# Editing a minibinder against a GCN5-related N-acetyltransferase

The target is a GCN5-related N-acetyltransferase.

Target sequence: MCFSNNDFEIKKAQLEDLEEISSLAKRIYLKYNSSLDTDEGINNILTFINHDNILIRTYIDGSLILKAIKNNTIIGFIEIRNYNHISLLFIDDKYFRLGIAKKLFEQVKDMMPSDKYSVNSSDYAIEFYKKLGFVAVYDNIKVENGVHFHPMIF

Starting binder: HILTYKEQLKEQIKALIRDIVVRLKYNKEYVEVFSDINQELMENDRIDEEIANEYMDAIQADPEVSEETKEIIEELKEVIKEFEEEN

Predicted complex (target, then binder):
């Protein structure tokens, strides 16, 4: 079903966007993705998505962040590390099921063509990544530093 | 894997740049100076010391930049000099 009022733009994130991006990531992670993570794991993810660490990854470590924008508000974003690994993909929950994540990933594929893409999915997001075309690499969940994830490839 | 001395200097440059960038995060133009130095280092394994020092000198002259940050920038200039001498 096509959503007729769903005008949004995709652009490369700017330095000024990173606090809003961090806030969106924290809200969505805590609400939807954190349920299997230990307190240490939650802290590790919150640290990974804090403003200063996102700043370092984008300006020093070579990550690309694309933002989806509606009415001058960031409603979703994707971070790609190493040209082919999705390290972050968060959509504002008011805008779920509107194809925003698919459009973000399509733009990544246009900008950074690769034979393969990877992601470490939360338990919550597995079906979301399957709809994007990812498949699980292992039968079992992985746990590292208190964070539960499913490695997947496209 | 044991890092060579040049690789150790490279890692030190990257650590100093990360510290400086967080301290200067309110100023996009300054962040981009250090991002560009890092990119040159990563792509070319070299840094144009004259150009880098010109930009760092201008930042150190800004009275709104803290003295602690200026000291870290001075340390970065010294490590860059030593790194380039290892070529």
């Amino acid at each position: 079903m096509c959503f007729s009022n769903n005008d949004f733009e995709i652009k490369k994130a700017q330095l000024e966007d990173l606090e809003e991006i961090s806030s969106l990531a924290k809200r969505i992670y805590l609400k939807y993705n954190s349920s299997l993570d230990t307190d240490e794991g939650i802290n590790n993810i919150l640290t990974f998505i804090n403003h200063d660490n996102i700043l370092i990854r984008t300006y020093i470590d070579g990550s690309l962040i694309l933002k989806a924008i509606k009415n001058n508000t960031i409603i979703g974003f994707i971070e790609i590390r190493n040209y082919n690994h999705i390290s972050l993909l968060f959509i504002d929950d008011k805008y779920f099921r509107l194809g925003i994540a698919k459009k973000l990933f399509e733009q990544v594929k246009d900008m950074m063509p690769s034979d393969k893409y990877s992601v470490n999915s939360s338990d919550y997001a597995i079906e979301f990544y399957k709809k994007l075309g990812f498949v699980a690499v292992y039968d079992n969940i992985k746990v590292e530093n208190g964070v539960h994830f499913h490695p997947m490839i496209f | 894997h044991i890092l060579t001395y040049k690789e150790q200097l490279k890692e030190q440059i990257k650590a100093l740049i990360r510290d400086i960038v967080v301290r200067l995060k309110y100023n996009k133009e300054y962040v981009e100076v250090f991002s560009d130095i890092n990119q040159e280092l990563m792509e070319n394994d070299r840094i144009d010391e004259e150009i880098a020092n010109e930009y760092m000198d201008a930042i150190q002259a800004d009275p709104e930049v803290s003295e602690e940050t200026k000291e870290i920038i001075e340390e970065l200039k010294e490590v860059i000099k030593e790194f380039e001498e290892e070529n």

All structures and binding outcomes here are computational predictions, and none has been measured.

## Variant 1

True or false: p.Lys28His, p.Glu32Asp and p.Phe34Tyr together strengthen the starting binder's predicted binding.

Result: False; predicted binding gets weaker, so the starting design remains the incumbent, the best so far. Lys28, in the binder's second helix, hydrogen-bonds to target Gln14 and forms a salt bridge with Glu16. Histidine, shorter and mostly uncharged, only rests against target Leu15 and Glu16. Binder positions 32 and 34 graze the target before and after. The lost polar contacts may matter, but no edit is isolated.

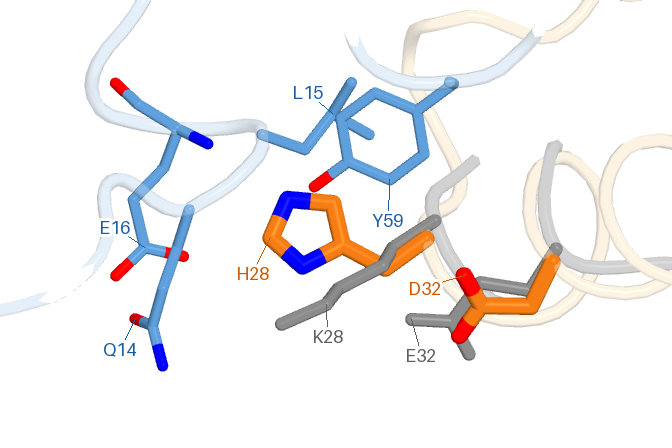
The p.Lys28His and p.Glu32Asp edits, with old side chains in gray, new ones in orange, and target Gln14, Leu15, Glu16 and Tyr59 in blue. The close-ups each come from a single predicted structure, whose polar contacts are dashed; the text counts only contacts that most of the models share.

## Variant 2

What is the expected affinity change for p.Lys25Arg with p.Lys28Leu?

Result: A large decrease. In the binder's loop, Arg25 keeps the salt bridge to target Asp52 but loses contact with His51. Binder Leu28 lies against target Leu15 and cannot replace lysine's bonds to Gln14 and Glu16. Binder Val31 and Ser35 also lose some packing, suggesting a looser fit along the second helix.

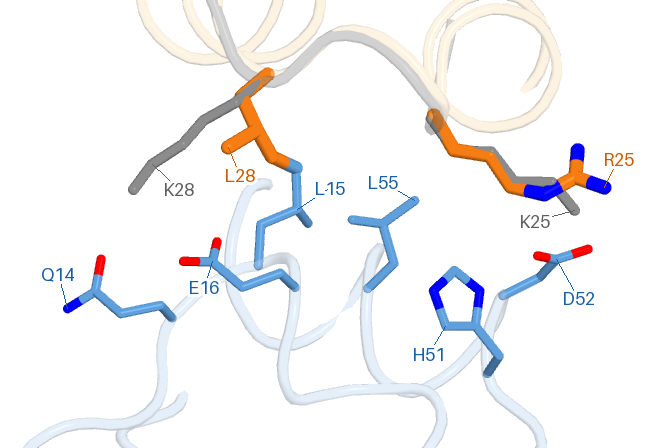
The p.Lys25Arg and p.Lys28Leu edits near target Gln14, Leu15, Glu16, His51 and Asp52.

## Variant 3

Are p.Lys28His and p.Ser35Val tolerated without loss of predicted affinity?

Result: Yes, modelled affinity is about the same, and the incumbent stays. Binder His28 again trades polar bonds for packing, while Val35 still meets target Tyr59 but lacks the hydroxyl that bonds to its backbone. Binder Val21 and Val31 lose some packing, though a new hydrogen bond from binder Tyr26 to target Glu19 may compensate.

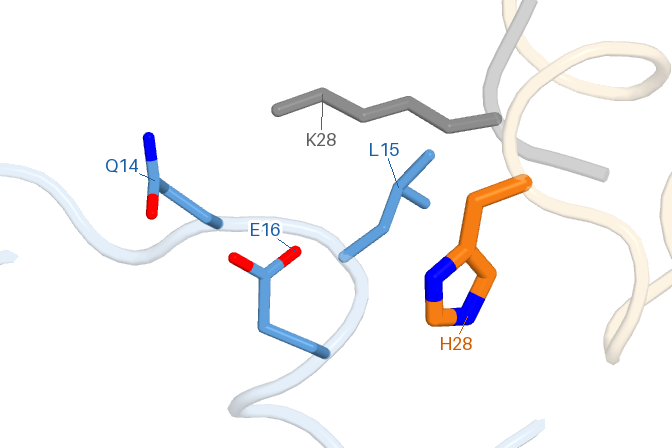
The p.Lys28His edit beside target Gln14, Leu15 and Glu16.

## Variant 4

Does the variant with p.Phe34Leu and p.Ser35Pro lose or gain affinity relative to the incumbent?

Result: It is predicted to lose a great deal. The binder cannot be placed reliably, so its new contacts are unknown. In the incumbent, Phe34 only brushes target Ile60, whereas Ser35 bonds to the backbone of target Tyr59. Proline cannot make that bond and may also distort the second helix.

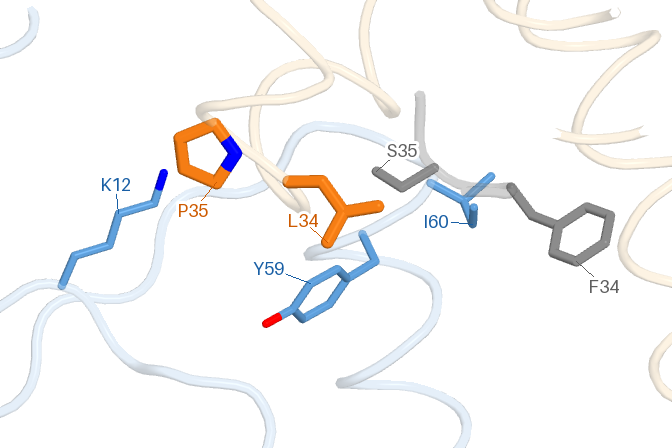
The p.Ser35Pro and p.Phe34Leu edits laid onto the incumbent's pose, near target Lys12, Tyr59 and Ile60.

## Variant 5

Do p.Arg18Tyr and p.Lys25Glu affect how the binder binds the target?

Result: They seem to: predicted binding weakens sharply, and no dependable pose emerges. The edits remove the positive charges that pair binder Arg18, in the first helix, with target Asp61, and binder Lys25 with target Asp52. Glutamate would probably repel Asp52 as well.

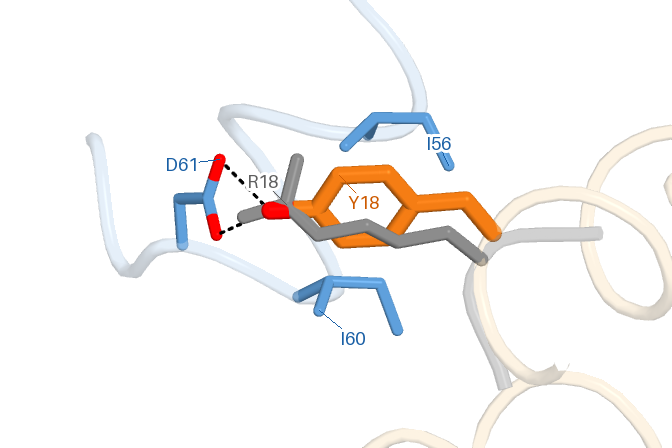
The p.Arg18Tyr edit near target Ile56, Ile60 and Asp61.

## Variant 6

True or false: p.Lys25Phe with p.Ser35Met strengthens binding to the target.

Result: False; computed binding gets much weaker, and the binder's position is uncertain. Phenylalanine cannot form lysine's salt bridge to target Asp52, and methionine puts bulk where a small hydroxyl bonds to the backbone of target Tyr59. Either change could contribute.

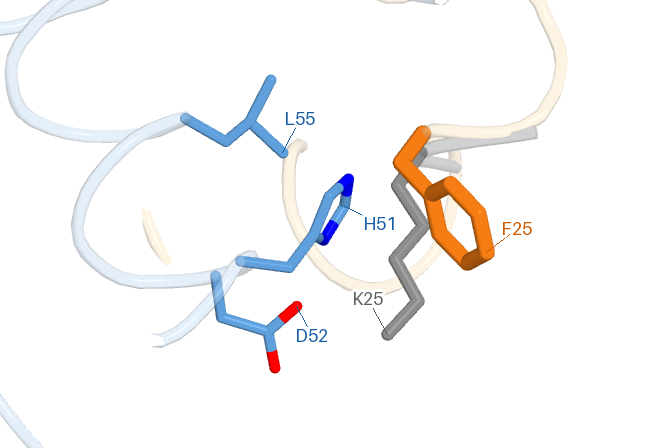
The p.Lys25Phe edit near target His51, Asp52 and Leu55.

## Variant 7

What is the expected affinity change for p.Arg18Tyr with p.Lys28Arg?

Result: None to speak of, so neither edit is kept. Binder Arg28 preserves lysine's bonds to target Gln14 and Glu16. Binder Tyr18 lies across target Ile56, Ile60 and Asp61, replacing the salt bridge with a hydrogen bond, while binder Lys14 takes over the charge pairing with Asp61. This tolerance points toward p.Lys25Glu as the larger problem in variant 5.

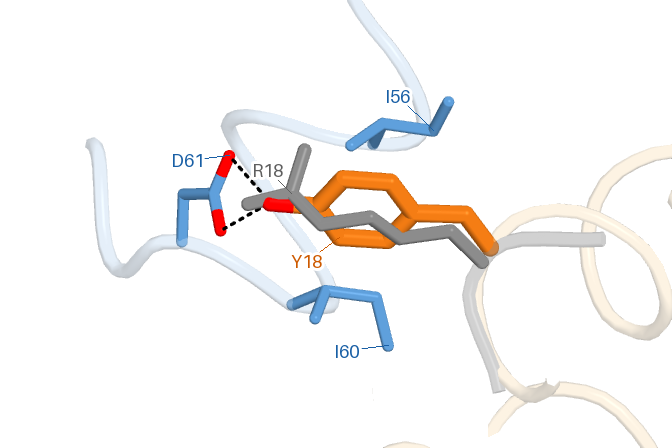
The p.Arg18Tyr edit beside target Ile56, Ile60 and Asp61.

## Variant 8

Are p.Val22Thr, p.Lys28Arg and p.Val31Ala tolerated without loss of affinity?

Result: No, much of the predicted affinity is lost, along with any reliable pose. In the incumbent, Val22 sits against target Asp52 and Ile56, and Val31 against target Leu15 and Tyr59. Since variant 7 tolerates binder Arg28, the more polar threonine and the smaller alanine are the likelier causes.

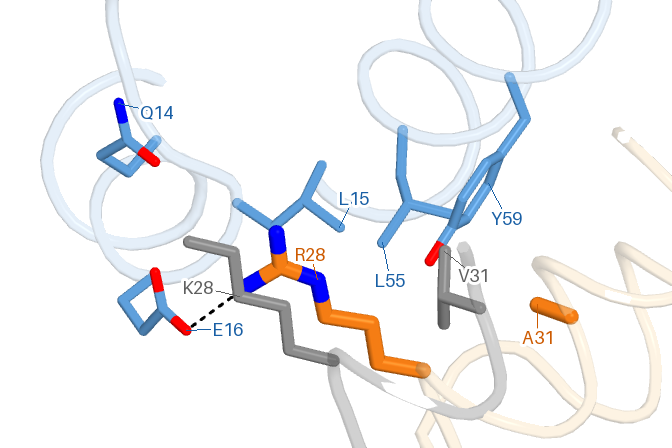
The p.Lys28Arg and p.Val31Ala edits near target Gln14, Leu15, Glu16, Leu55 and Tyr59.

## Variant 9

Does combining p.Val31Ile and p.Asn38Ser lose or gain affinity?

Result: Neither gain nor loss is predicted, and the incumbent stays. The larger binder Ile31 keeps target Leu15 and Tyr59 and also reaches Leu55. Further along the second helix, Ser38 retains the hydrogen bond to the backbone of target Ile60 but loses asparagine's packing there.

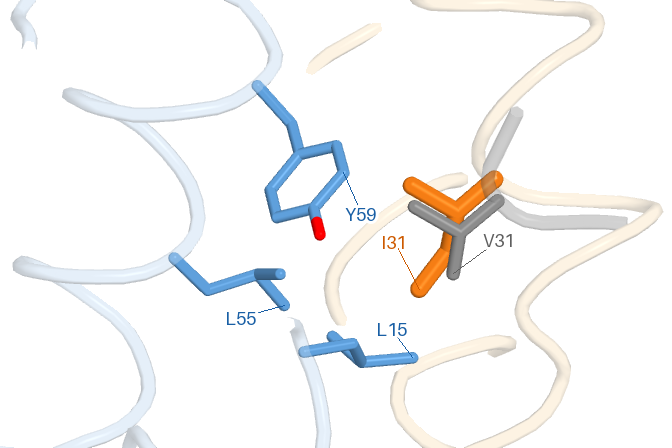
The p.Val31Ile edit among target Leu15, Leu55 and Tyr59.

## Variant 10

Do p.Arg18Lys and p.Val31Met affect binding?

Result: They don't appear to in the prediction, and neither is kept. Binder Lys18 preserves the salt bridge to target Asp61, joined by binder Lys14, and Met31 extends to target Leu55. Binder Val21 and Lys25 lose some packing, which may offset these gains.

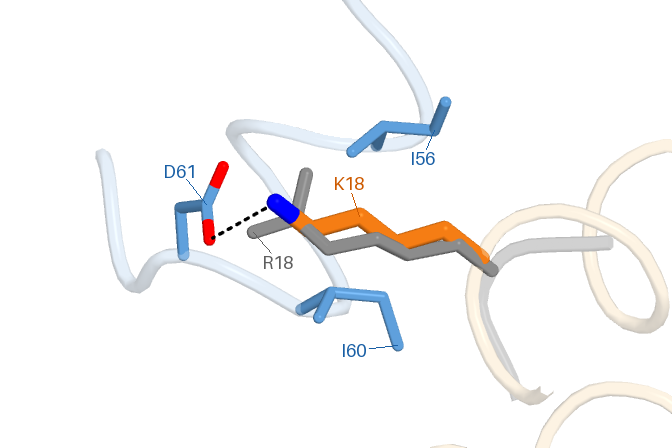
The p.Arg18Lys edit beside target Ile56, Ile60 and Asp61.

## Variant 11

True or false: p.Lys14Met, p.Asn38Ala and p.Glu64Asp together strengthen binding.

Result: True, predicted binding improves greatly, and this variant becomes the incumbent. Binder Met14, in the first helix, brushes target Ile60 and Asp61, where lysine has no steady contact. Binder Ala38 gives up the backbone hydrogen bond but still rests on target Ile60, and loop position 64 makes no lasting contact either way. Binder Lys28 gains contact with target Leu15, while Val21 loses target Leu55 and Ile56.

These contacts do not explain so large a gain. A less polar setting for target Ile60 and alanine's preference for helices are possible reasons.

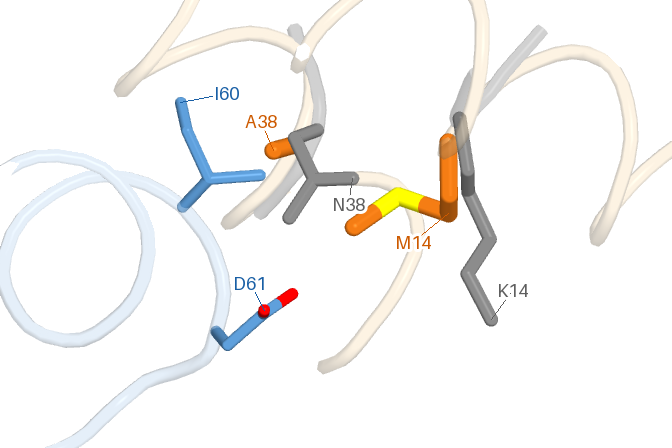
The p.Asn38Ala and p.Lys14Met edits near target Ile60 and Asp61.

## Variant 12

What affinity change is expected from p.Met14Val with p.Val22Lys?

Result: A large decrease from the new incumbent. Binder Val14 grazes only target Ile60. Binder Lys22 touches target Asp52 and Ile56, as valine does, but gains no salt bridge. The contacts leave the drop largely unexplained, though a charge beside nonpolar Ile56 may be costly.

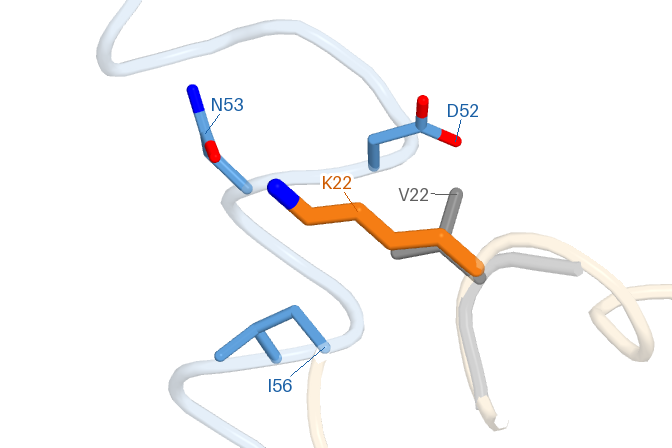
The p.Val22Lys edit near target Asp52, Asn53 and Ile56.

## Variant 13

Are p.Met14Asn, p.Val22His and p.Ala38Asn tolerated without loss of affinity?

Result: No, modelled affinity falls steeply. Binder His22 keeps contact with target Asp52 but loses Ile56, and binder Asn14 only skims target Ile60. Restoring binder Asn38 brings back its backbone hydrogen bond without rescuing the design. All three edits add polarity near the target's isoleucines, which may suit them poorly.

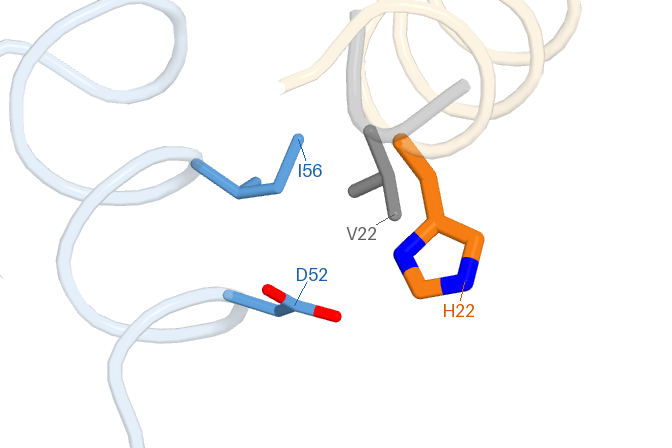
The p.Val22His edit beside target Asp52 and Ile56.

## Variant 14

Does the variant with p.Ile17Met and p.Met42Arg lose or gain affinity relative to the incumbent?

Result: It gains predicted affinity and becomes the incumbent. Binder Met17 rests on target Ile60, as isoleucine does. In the second helix, Met42 has no steady contact, but Arg42 hydrogen-bonds to the backbone of target Ile60 and lies against Asp61 and Gly62. Binder Met14 also settles onto target Ile60, and Glu32 onto target Tyr59. The wider interface plausibly explains the gain, though neither edit is tested alone.

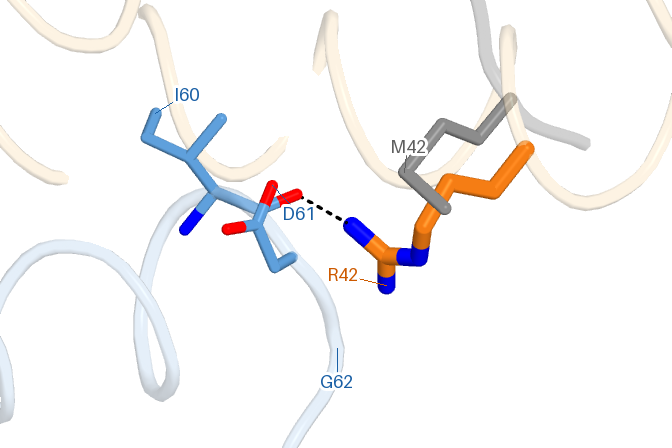
The p.Met42Arg edit near target Ile60, Asp61 and Gly62.

## Variant 15

Do p.Arg18Leu and p.Lys28Val affect how the binder binds the target?

Result: They seem to: predicted binding weakens greatly. Binder Leu18 still covers target Ile56 and Ile60 but cannot pair with Asp61. Binder Val28 hardly reaches target Leu15 and Glu16, so that salt bridge goes too. Binder Met17 and Arg42 also lose some packing. Nonpolar contact apparently cannot replace both charge pairs.

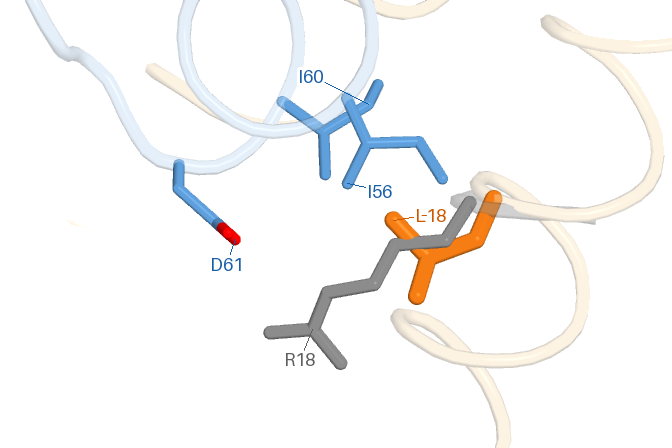
The p.Arg18Leu edit beside target Ile56, Ile60 and Asp61.

## What does this target want from a binder?

The best design is variant 14, predicted to bind far better than the start. It carries p.Lys14Met, p.Ile17Met, p.Asn38Ala, p.Met42Arg and p.Glu64Asp.

Final binder: HILTYKEQLKEQIMALMRDIVVRLKYNKEYVEVFSDIAQELRENDRIDEEIANEYMDAIQADPDVSEETKEIIEELKEVIKEFEEEN

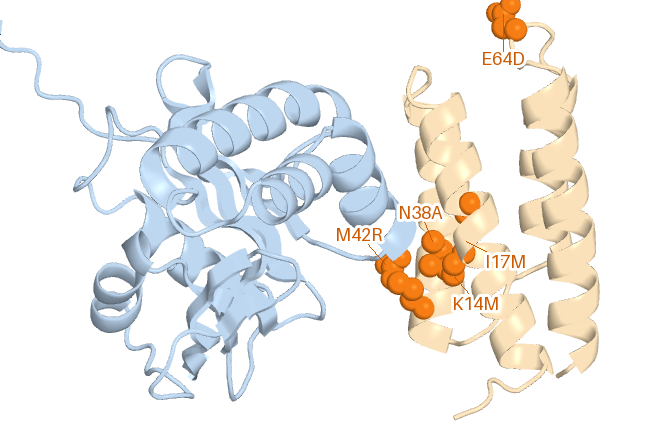
The final complex, with the target in pale blue, the binder in pale orange, and side chains that differ from the start as orange spheres.

The predictions favor nonpolar side chains around target Ile60, supplied by binder Met14, Met17, Val21 and Ala38. Nearby, binder Val22 covers target Ile56 and Val31 meets target Tyr59, with isoleucine or methionine also tolerated at position 31. Binder Ser35 and Arg42 add hydrogen bonds to the target backbone at Tyr59 and Ile60.

Around this patch, the predictions favor positive charges: binder Arg18, Lys25 and Lys28 pair with target Asp61, Asp52 and Glu16, respectively. Losing the charge at position 18 or 28 is tolerated only in variants where another polar contact appears.

The predictions disfavor designs with glutamate or phenylalanine at binder position 25, leucine or valine at 28, polar residues at 22, alanine at 31, or proline or methionine at 35. Each of these comes with other edits, so its individual cost remains an inference.